Editing an antibody against a Clostridium TrkA-N domain-containing protein

A tyrosine on a helix, flanked by leucines and basic residues, is the landmark of this site on a TrkA-N domain-containing protein from Clostridium. Nearby loops carry two aspartates. The binder is an antibody Fv, and all structures and binding outcomes here come from computation, not measurement.

Target sequence: MYNAIIGTGIFTKLLIENFIESNKNIILISNKDDLEKFKNDTSIIKKSLDIKNSKLIRYEILSKNYSKTIIYTDNDMLTLMLAESLKDIDNIYAIFNSKSINKLVTSNCNCLFIDEIFKKYFNEEIL

Starting antibody: VH: EVQLVESGGGLVQPGGSLRLSCAASGFTFSDYRIHWVRQAPGKGLEWVAAIKADTGNTYYADSVKGRFTISADTSKNTAYLQMNSLRAEDTAVYYCSRLYQPQLFDVWGQGTLVTVSS VL: DIQMTQSPSSLSASVGDRVTITCRASQDIFDLLAWYQQKPGKAPKLLIYSASTLQSGVPSRFSGSRSGTDFTLTISSLQPEDFATYYCQQYFEYPYTFGQGTKVEIK

A model of the two together, with the target as the first chain:
């Protein structure tokens, strides 16, 4: 059973490491240019799809039986568009770079906000 | 053996209420989405509502939104369709069905008839 | 909502005939289309899913195909037990929607 990561961002390698360390199988789904940055990573399956095409991504998720689907891109508006198009599908998780996008979220989501997590950790450990 | 059995159909006056049950056996109810599909006499199939039993997430056709409520009791392996403010156009055989991955209706009950008439 | 336009609404055919039923989606649904058979007084029975994949236990005379948003159910050699009403159904997005049905009658 595979887990899917849709898109790439600064922390994608860390996400991959966490899944691999947990003995989980991963497919990384993104644009060809994004995937080129991971060409030497033999621990994951890579699939080139136009992630700006939300219907195509929806078809991919509906036609495959992924355990968890993680949406994480370097563009929070793209992440939001994908999350909204998949809002009726189980086990969809969206990782946003900024909490400010939360004002635009119109559905229940399994959402994470990287800046909020960092801010909380910084406050606890340094301040 | 995988089975779905509907019950609770009957004759009801316009504006009345009725609760349908869909009892499941032979599978873990919480792993699937349960759907209600109806068929008016002599007409085609119409999707009505769905529930994901483990999360409680619900989905409705516009024609029933606000009047019908789908729910599930995983301890009884049973889904329910509470139908309120019934109208003559709600007259139909109501089927429950299990959505199989990758998201197909692979198991159907035998249906229960709801007649809305004065 | 995605509308499914099914044709013909009915047809008459003889045992052994090749029967073709079509369904058109109002929007791209990829191959997320199912075909059902329903006999009077019975629940629908799944025949084909993913536009062309035969459900287990369904005879090989049934087949499905897709060209864009046009979908076809074919019965290569009609048998007496195939007289029924057939429905297509999209499962790309809610609300899931069905075609109006095609009644196949014996000539």
């Amino acid at each position: 059973m595979y887990n899917a990561i849709i898109g790439t961002g600064i922390f994608t390698k860390l996400l991959i490491e966490n899944f691999i360390e947990s003995n989980k199988n991963i497919i990384l789904i993104s644009n060809k240019d994004d995937l080129e940055k991971f060409k030497n990573d033999t621990s994951i399956i890579k699939k080139s799809l136009d992630i700006k095409n939300s219907k195509l991504i929806r078809y991919e998720i509906l036609s495959k039986n992924y355990s968890k689907t993680i949406i994480y891109t370097d563009n929070d508006m793209l992440t939001l568009m994908l999350a909204e198009s998949l809002k009726d599908i189980d086990n969809i998780y969206a990782i946003f770079n900024s909490k400010s996008i939360n004002k635009l979220v119109t559905s229940n989501c399994n959402c994470l906000f990287i800046d909020e997590i960092f801010k909380k950790y910084f406050n606890e450990e340094i301040l | 053996e995988v089975q779905l059995v509907e019950s609770g159909g009957g004759l009801v006056q316009p504006g009345g209420s009725l609760r349908l049950s869909c009892a499941a056996s032979g599978f873990t109810f919480s792993d699937y989405r349960i759907h209600w599909v109806r068929q008016a006499p002599g007409k085609g199939l119409e999707w009505v509502a769905a529930i994901k039993a483990d999360t409680g997430n619900t989905y409705y056709a516009d024609s029933v939104k606000g009047r019908f409520t789908i729910s599930a009791d995983t301890s009884k392996n049973t889904a329910y369709l509470q139908m309120n403010s019934l109208r003559a156009e709600d007259t139909a055989v109501y089927y429950c069905s299990r959505l199989y991955q990758p998201q197909l209706f692979d198991v159907w009950g035998q249906g229960t008839l709801v007649t809305v008439s004065s | 909502d995605i509308q499914m336009t099914q044709s013909p609404s009915s047809l008459s055919a003889s045992v052994g005939d090749r029967v073709t039923i079509t369904c058109r989606a109002s929007q791209d649904i990829f191959d997320l289309l199912a075909w059902y058979q329903q006999k009077p007084g019975k629940a629908p029975k799944l025949l084909i899913y993913s536009a062309s994949t035969l459900q287990s236990g369904v005879p090989s005379r049934f087949s499905g195909s897709r060209s864009g948003t046009d979908f076809t159910l074919t019965i290569s050699s009609l048998q007496p037990e195939d007289f029924a009403t057939y429905y297509c159904q999209q499962y790309f997005e809610y609300p899931y929607t069905f075609g109006q049905g095609t009644k196949v009658e014996i000539k």

Numbering runs sequentially along each chain. H: marks the heavy chain and L: the light chain, while target residues have no prefix. Each design is compared with the parent sequence, the best one so far.

At the start, the light chain covers the helix around that tyrosine, Y59, while the heavy chain meets the loop aspartates D88 and D90.

The first design combines L:F30V, L:D31T, L:L32T and L:F92Y, and predicted affinity falls sharply. In the parent, all four positions touch Y59. L:F30 also lies against K55 and L56, L:D31 hydrogen-bonds to the tyrosine, L:L32 reaches L62, and L:F92 rests on K55 and R58, with a backbone hydrogen bond to R58. The variant has no reliable pose. Smaller side chains probably leave the helix poorly covered, though no single edit can be blamed.

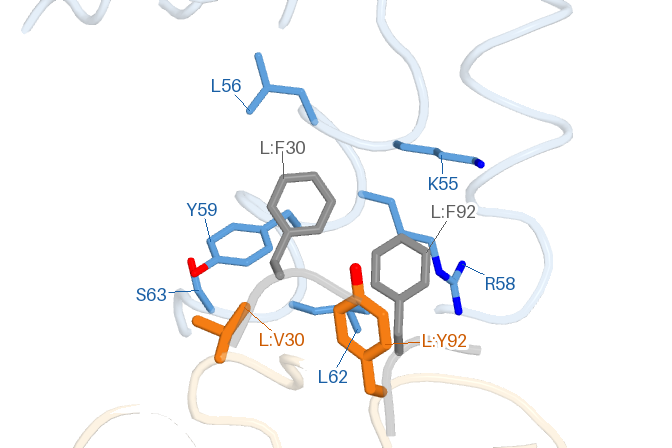
L:F92Y and L:F30V beside K55, L56, R58, Y59, L62 and S63, with old side chains gray, new ones orange and target residues blue. Dashes in these pictures mark polar contacts in a single prediction; only those that persist from model to model count as bonds in the text.

With L:F30L and L:Y91L, predicted affinity drops steeply. L:Y91 has no stable target contact, whereas L:F30 spans K55, L56 and Y59. Leucine keeps the hydrophobic character but not the flat ring, which may be why no dependable complex emerges, although the second edit could contribute.

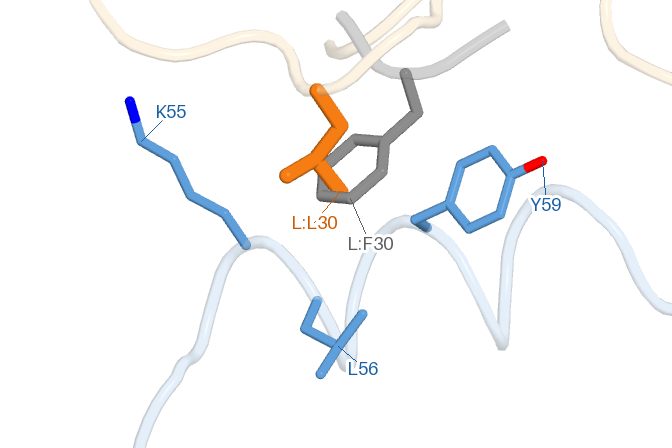
L:F30L near K55, L56 and Y59.

The single edit H:Y59R brings a large fall in predicted affinity. This CDR-H2 tyrosine lies against D88 and hydrogen-bonds to its backbone. Arginine might seem a natural partner for an aspartate, yet the binding pose becomes uncertain. One possibility is that a long, positive side chain sits badly near the target's K87.

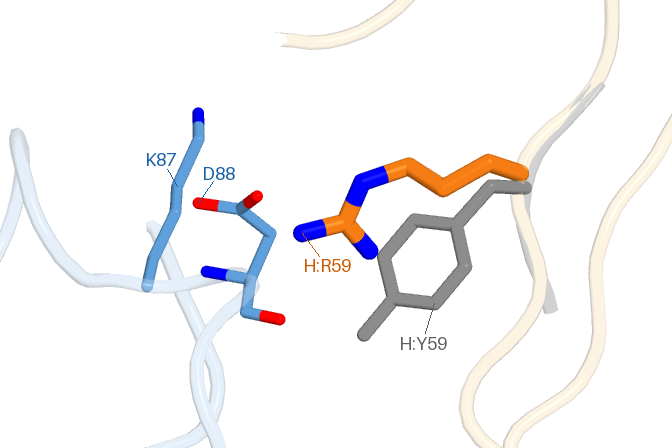
H:Y59R, laid onto the parent's pose, near K87 and D88.

Next comes H:F105L, and predicted affinity rises. Neither side chain at this CDR-H3 position contacts the target steadily, but nearby H:Q103 now settles against L62. The benefit is probably indirect, through the way the loop sits. H:F105L joins the parent sequence.

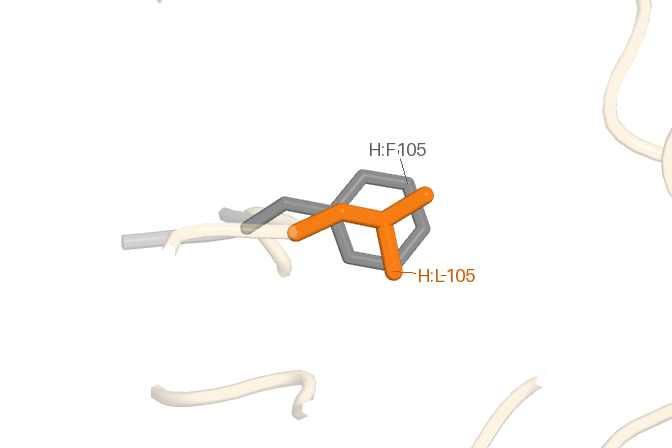
H:F105L, with no target residue close enough to be drawn.

Combining H:R33F, H:Y59N, L:Q27Y and L:L32Y makes predicted affinity fall a long way. In the parent, H:R33 forms a salt bridge with D90 and a hydrogen bond to the D88 backbone, H:Y59 leans on D88, L:Q27 hydrogen-bonds to K55, and L:L32 fits against Y59 and L62. Both halves of the interface change at once, and without a trustworthy pose their effects cannot be separated.

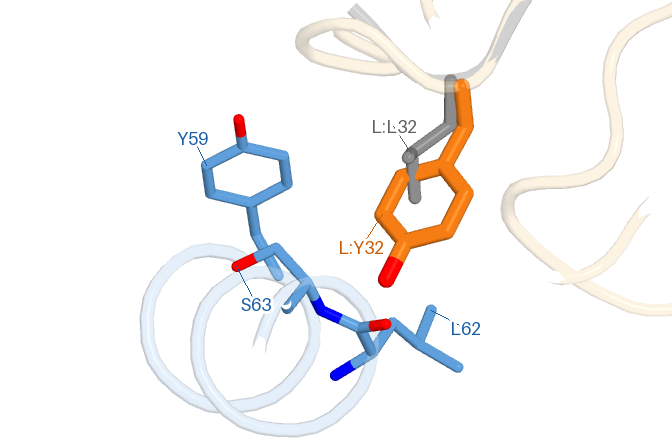
L:L32Y, placed on the parent's pose, beside Y59, L62 and S63.

L:F30T on its own lowers predicted affinity greatly. The contacts with K55, L56 and Y59 give way to an unresolved pose, and here one edit is responsible. A small, polar threonine presumably cannot replace a ring that covers a leucine, a tyrosine and the hydrocarbon stem of a lysine.

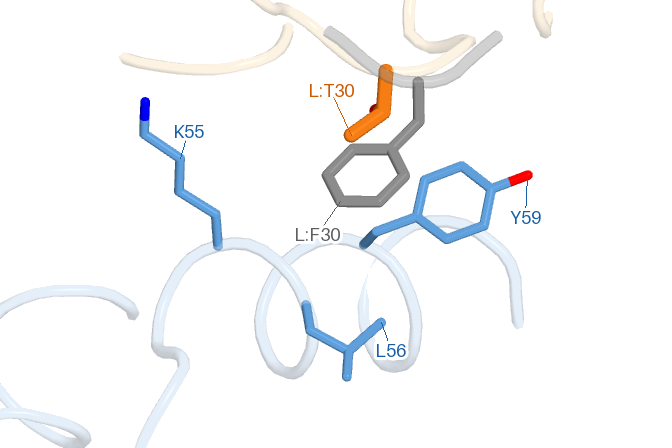
L:F30T near K55, L56 and Y59.

For H:Y59V, L:F30W, L:L32D and L:F92V together, predicted affinity falls far below the parent's. No convincing pose replaces the old contacts with D88 and the helix. Tryptophan is aromatic but bulkier, valine removes the ring lying on R58, and aspartate puts a charge where leucine met Y59 and L62. Any of these could be costly.

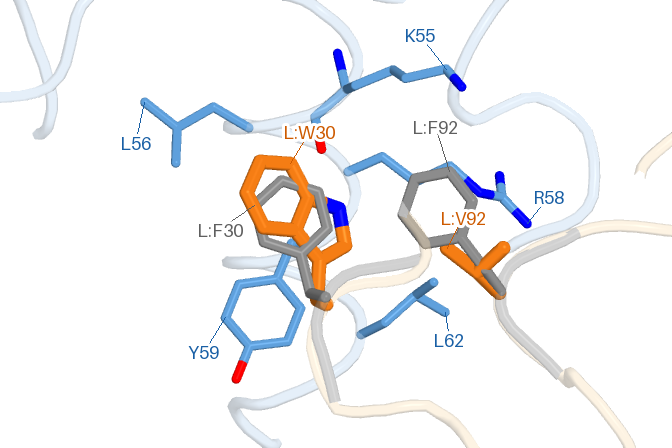
L:F92V and L:F30W, overlaid on the parent's pose, with K55, L56, R58, Y59 and L62.

The design with H:R33K, H:Q101S, H:Q103G and L:S52D shows a steep fall in predicted affinity. H:K33 keeps the hydrogen bond to the D88 backbone but lacks arginine's salt bridge to D90. H:Q101's light touch on N65 disappears, as do the H:Q103 contact with L62 and the L:Q27 bond to K55. L:52 stays out of steady contact. The losses may add up, but their shares are unknown.

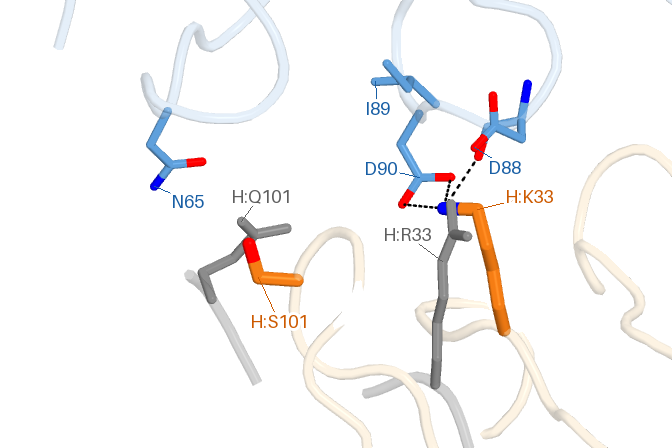
H:R33K and H:Q101S with N65, D88, I89 and D90.

Predicted affinity rises with H:K52S and H:D54S. The lysine's salt bridge to D90 becomes a serine hydrogen bond, and H:S54 just brushes D90. H:T55 now lies against D90 and hydrogen-bonds to it, while H:Y59 regains a bond to the D88 backbone. Small hydroxyl side chains plausibly let CDR-H2 approach the carboxylate, and removing H:D54 may ease charge repulsion. Both edits are carried forward.

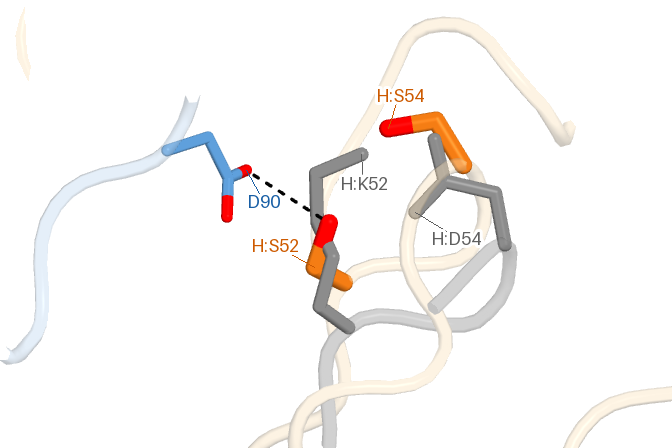
H:K52S and H:D54S next to D90.

With H:R33L, H:Y59A, H:Q101K and L:L32M, predicted affinity falls heavily. The three heavy-chain positions lose their contacts with D88, D90 and N65, hydrogen bonds included. L:M32 keeps Y59 and L62 and also reaches S63, but that extra reach apparently cannot offset the other changes.

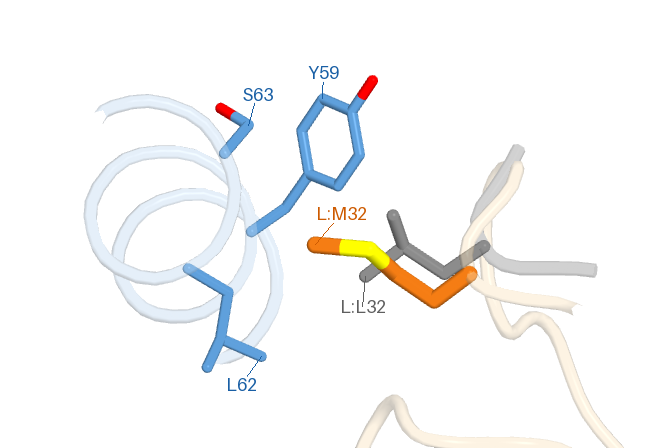
L:L32M beside Y59, L62 and S63.

The set H:R33K, H:Y59S, H:L104I and L:Y91V raises predicted affinity. H:K33 only grazes D88 and D90, giving up arginine's salt bridge and hydrogen bond, and H:S59 no longer holds D88. Position H:104 has no steady contact before or after, and L:V91 just reaches L62. These contacts do not explain the gain, but they show that H:R33 and H:Y59 are replaceable in this background. All four edits enter the parent sequence.

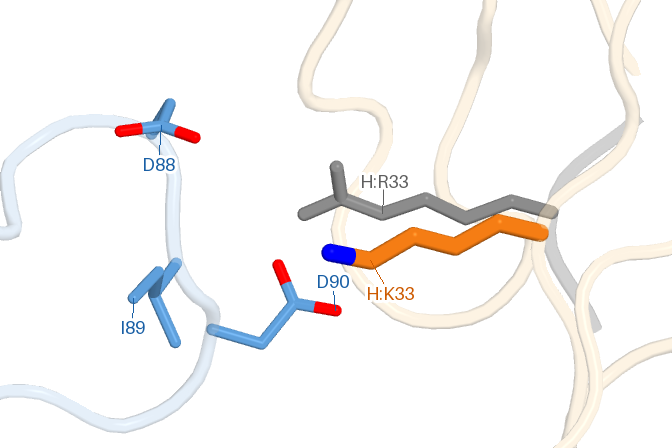
H:R33K near D88, I89 and D90.

When H:S52K is paired with H:P102L, predicted affinity falls. Lysine restores the salt bridge to D90 in place of serine's hydrogen bond, but H:T55 no longer nestles against that aspartate. Leucine touches S63 as proline did. The long lysine may displace the threonine, or CDR-H3 may miss proline's rigidity.

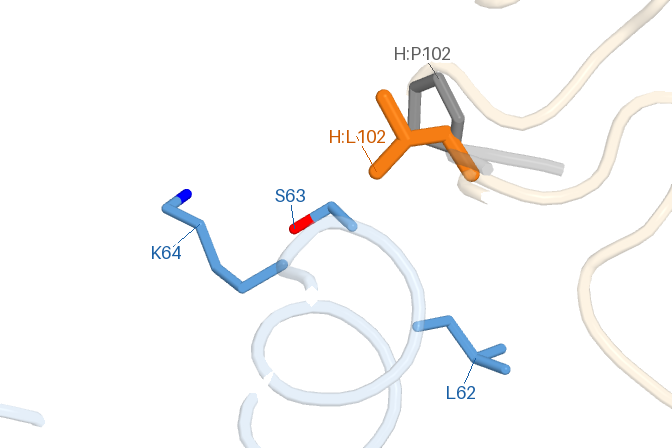
H:P102L with L62, S63 and K64.

H:P102R, L:F30M, L:L32I and L:S52D together send predicted affinity sharply down, leaving the pose undetermined. Arginine replaces the compact proline on S63, near the positive K64. Methionine removes the ring over K55, L56 and Y59, and isoleucine reshapes the contact with Y59 and L62, while L:S52 had no steady contact to lose. Given L:F30T, the missing ring is a likely contributor.

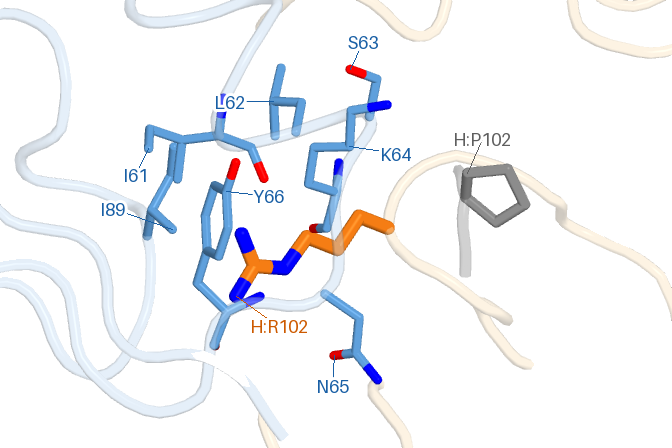
H:P102R, laid onto the parent's pose, among I61, L62, S63, K64, N65, Y66 and I89.

A large fall in predicted affinity follows H:I34M, H:S52K, H:L99S and H:Q101S. H:K52 again forms a salt bridge with D90, and H:S101 trades faint contact with K64 and N65 for a hydrogen bond to the L62 backbone. However, H:P102 leaves S63 and H:Q103 leaves L62. H:34 and H:99 never contact the target steadily, so they may act by changing the support for CDR-H3.

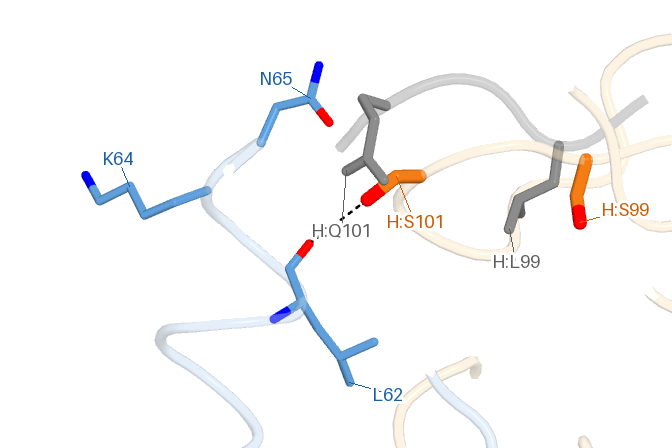
H:Q101S and H:L99S with L62, K64 and N65.

The best design overall carries H:R33K, H:K52S, H:D54S, H:Y59S, H:L104I, H:F105L and L:Y91V. Its predicted affinity is far above the starting antibody's, and its interface is modelled with confidence.

Final antibody: VH: EVQLVESGGGLVQPGGSLRLSCAASGFTFSDYKIHWVRQAPGKGLEWVAAISASTGNTSYADSVKGRFTISADTSKNTAYLQMNSLRAEDTAVYYCSRLYQPQILDVWGQGTLVTVSS VL: DIQMTQSPSSLSASVGDRVTITCRASQDIFDLLAWYQQKPGKAPKLLIYSASTLQSGVPSRFSGSRSGTDFTLTISSLQPEDFATYYCQQVFEYPYTFGQGTKVEIK

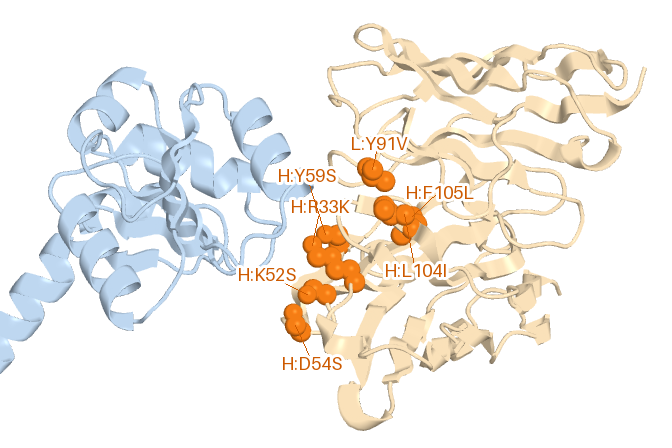
The final complex, with the target pale blue, the binder pale orange and side chains that differ from the start as orange spheres.

On the helix, the predictions favor keeping the original light-chain surface: phenylalanines at L:30 and L:92, hydrophobic L:L32 against Y59 and L62, and hydrogen bonds from L:D31 to Y59 and L:Q27 to K55. The evidence is firmest for L:F30, since every design replacing it loses its pose; the others change only in combinations.

At D90, the predictions favor small hydroxyl side chains, H:S52 and H:T55, with a neutral neighbor at H:54, while L:Y94 covers D88. In CDR-H3, they favor H:P102 on S63 and H:Q103 on L62, supported by leucine at H:105. They argue against a small polar residue at L:30, arginine at H:59, and designs that restore lysine at H:52, even though it offers a salt bridge.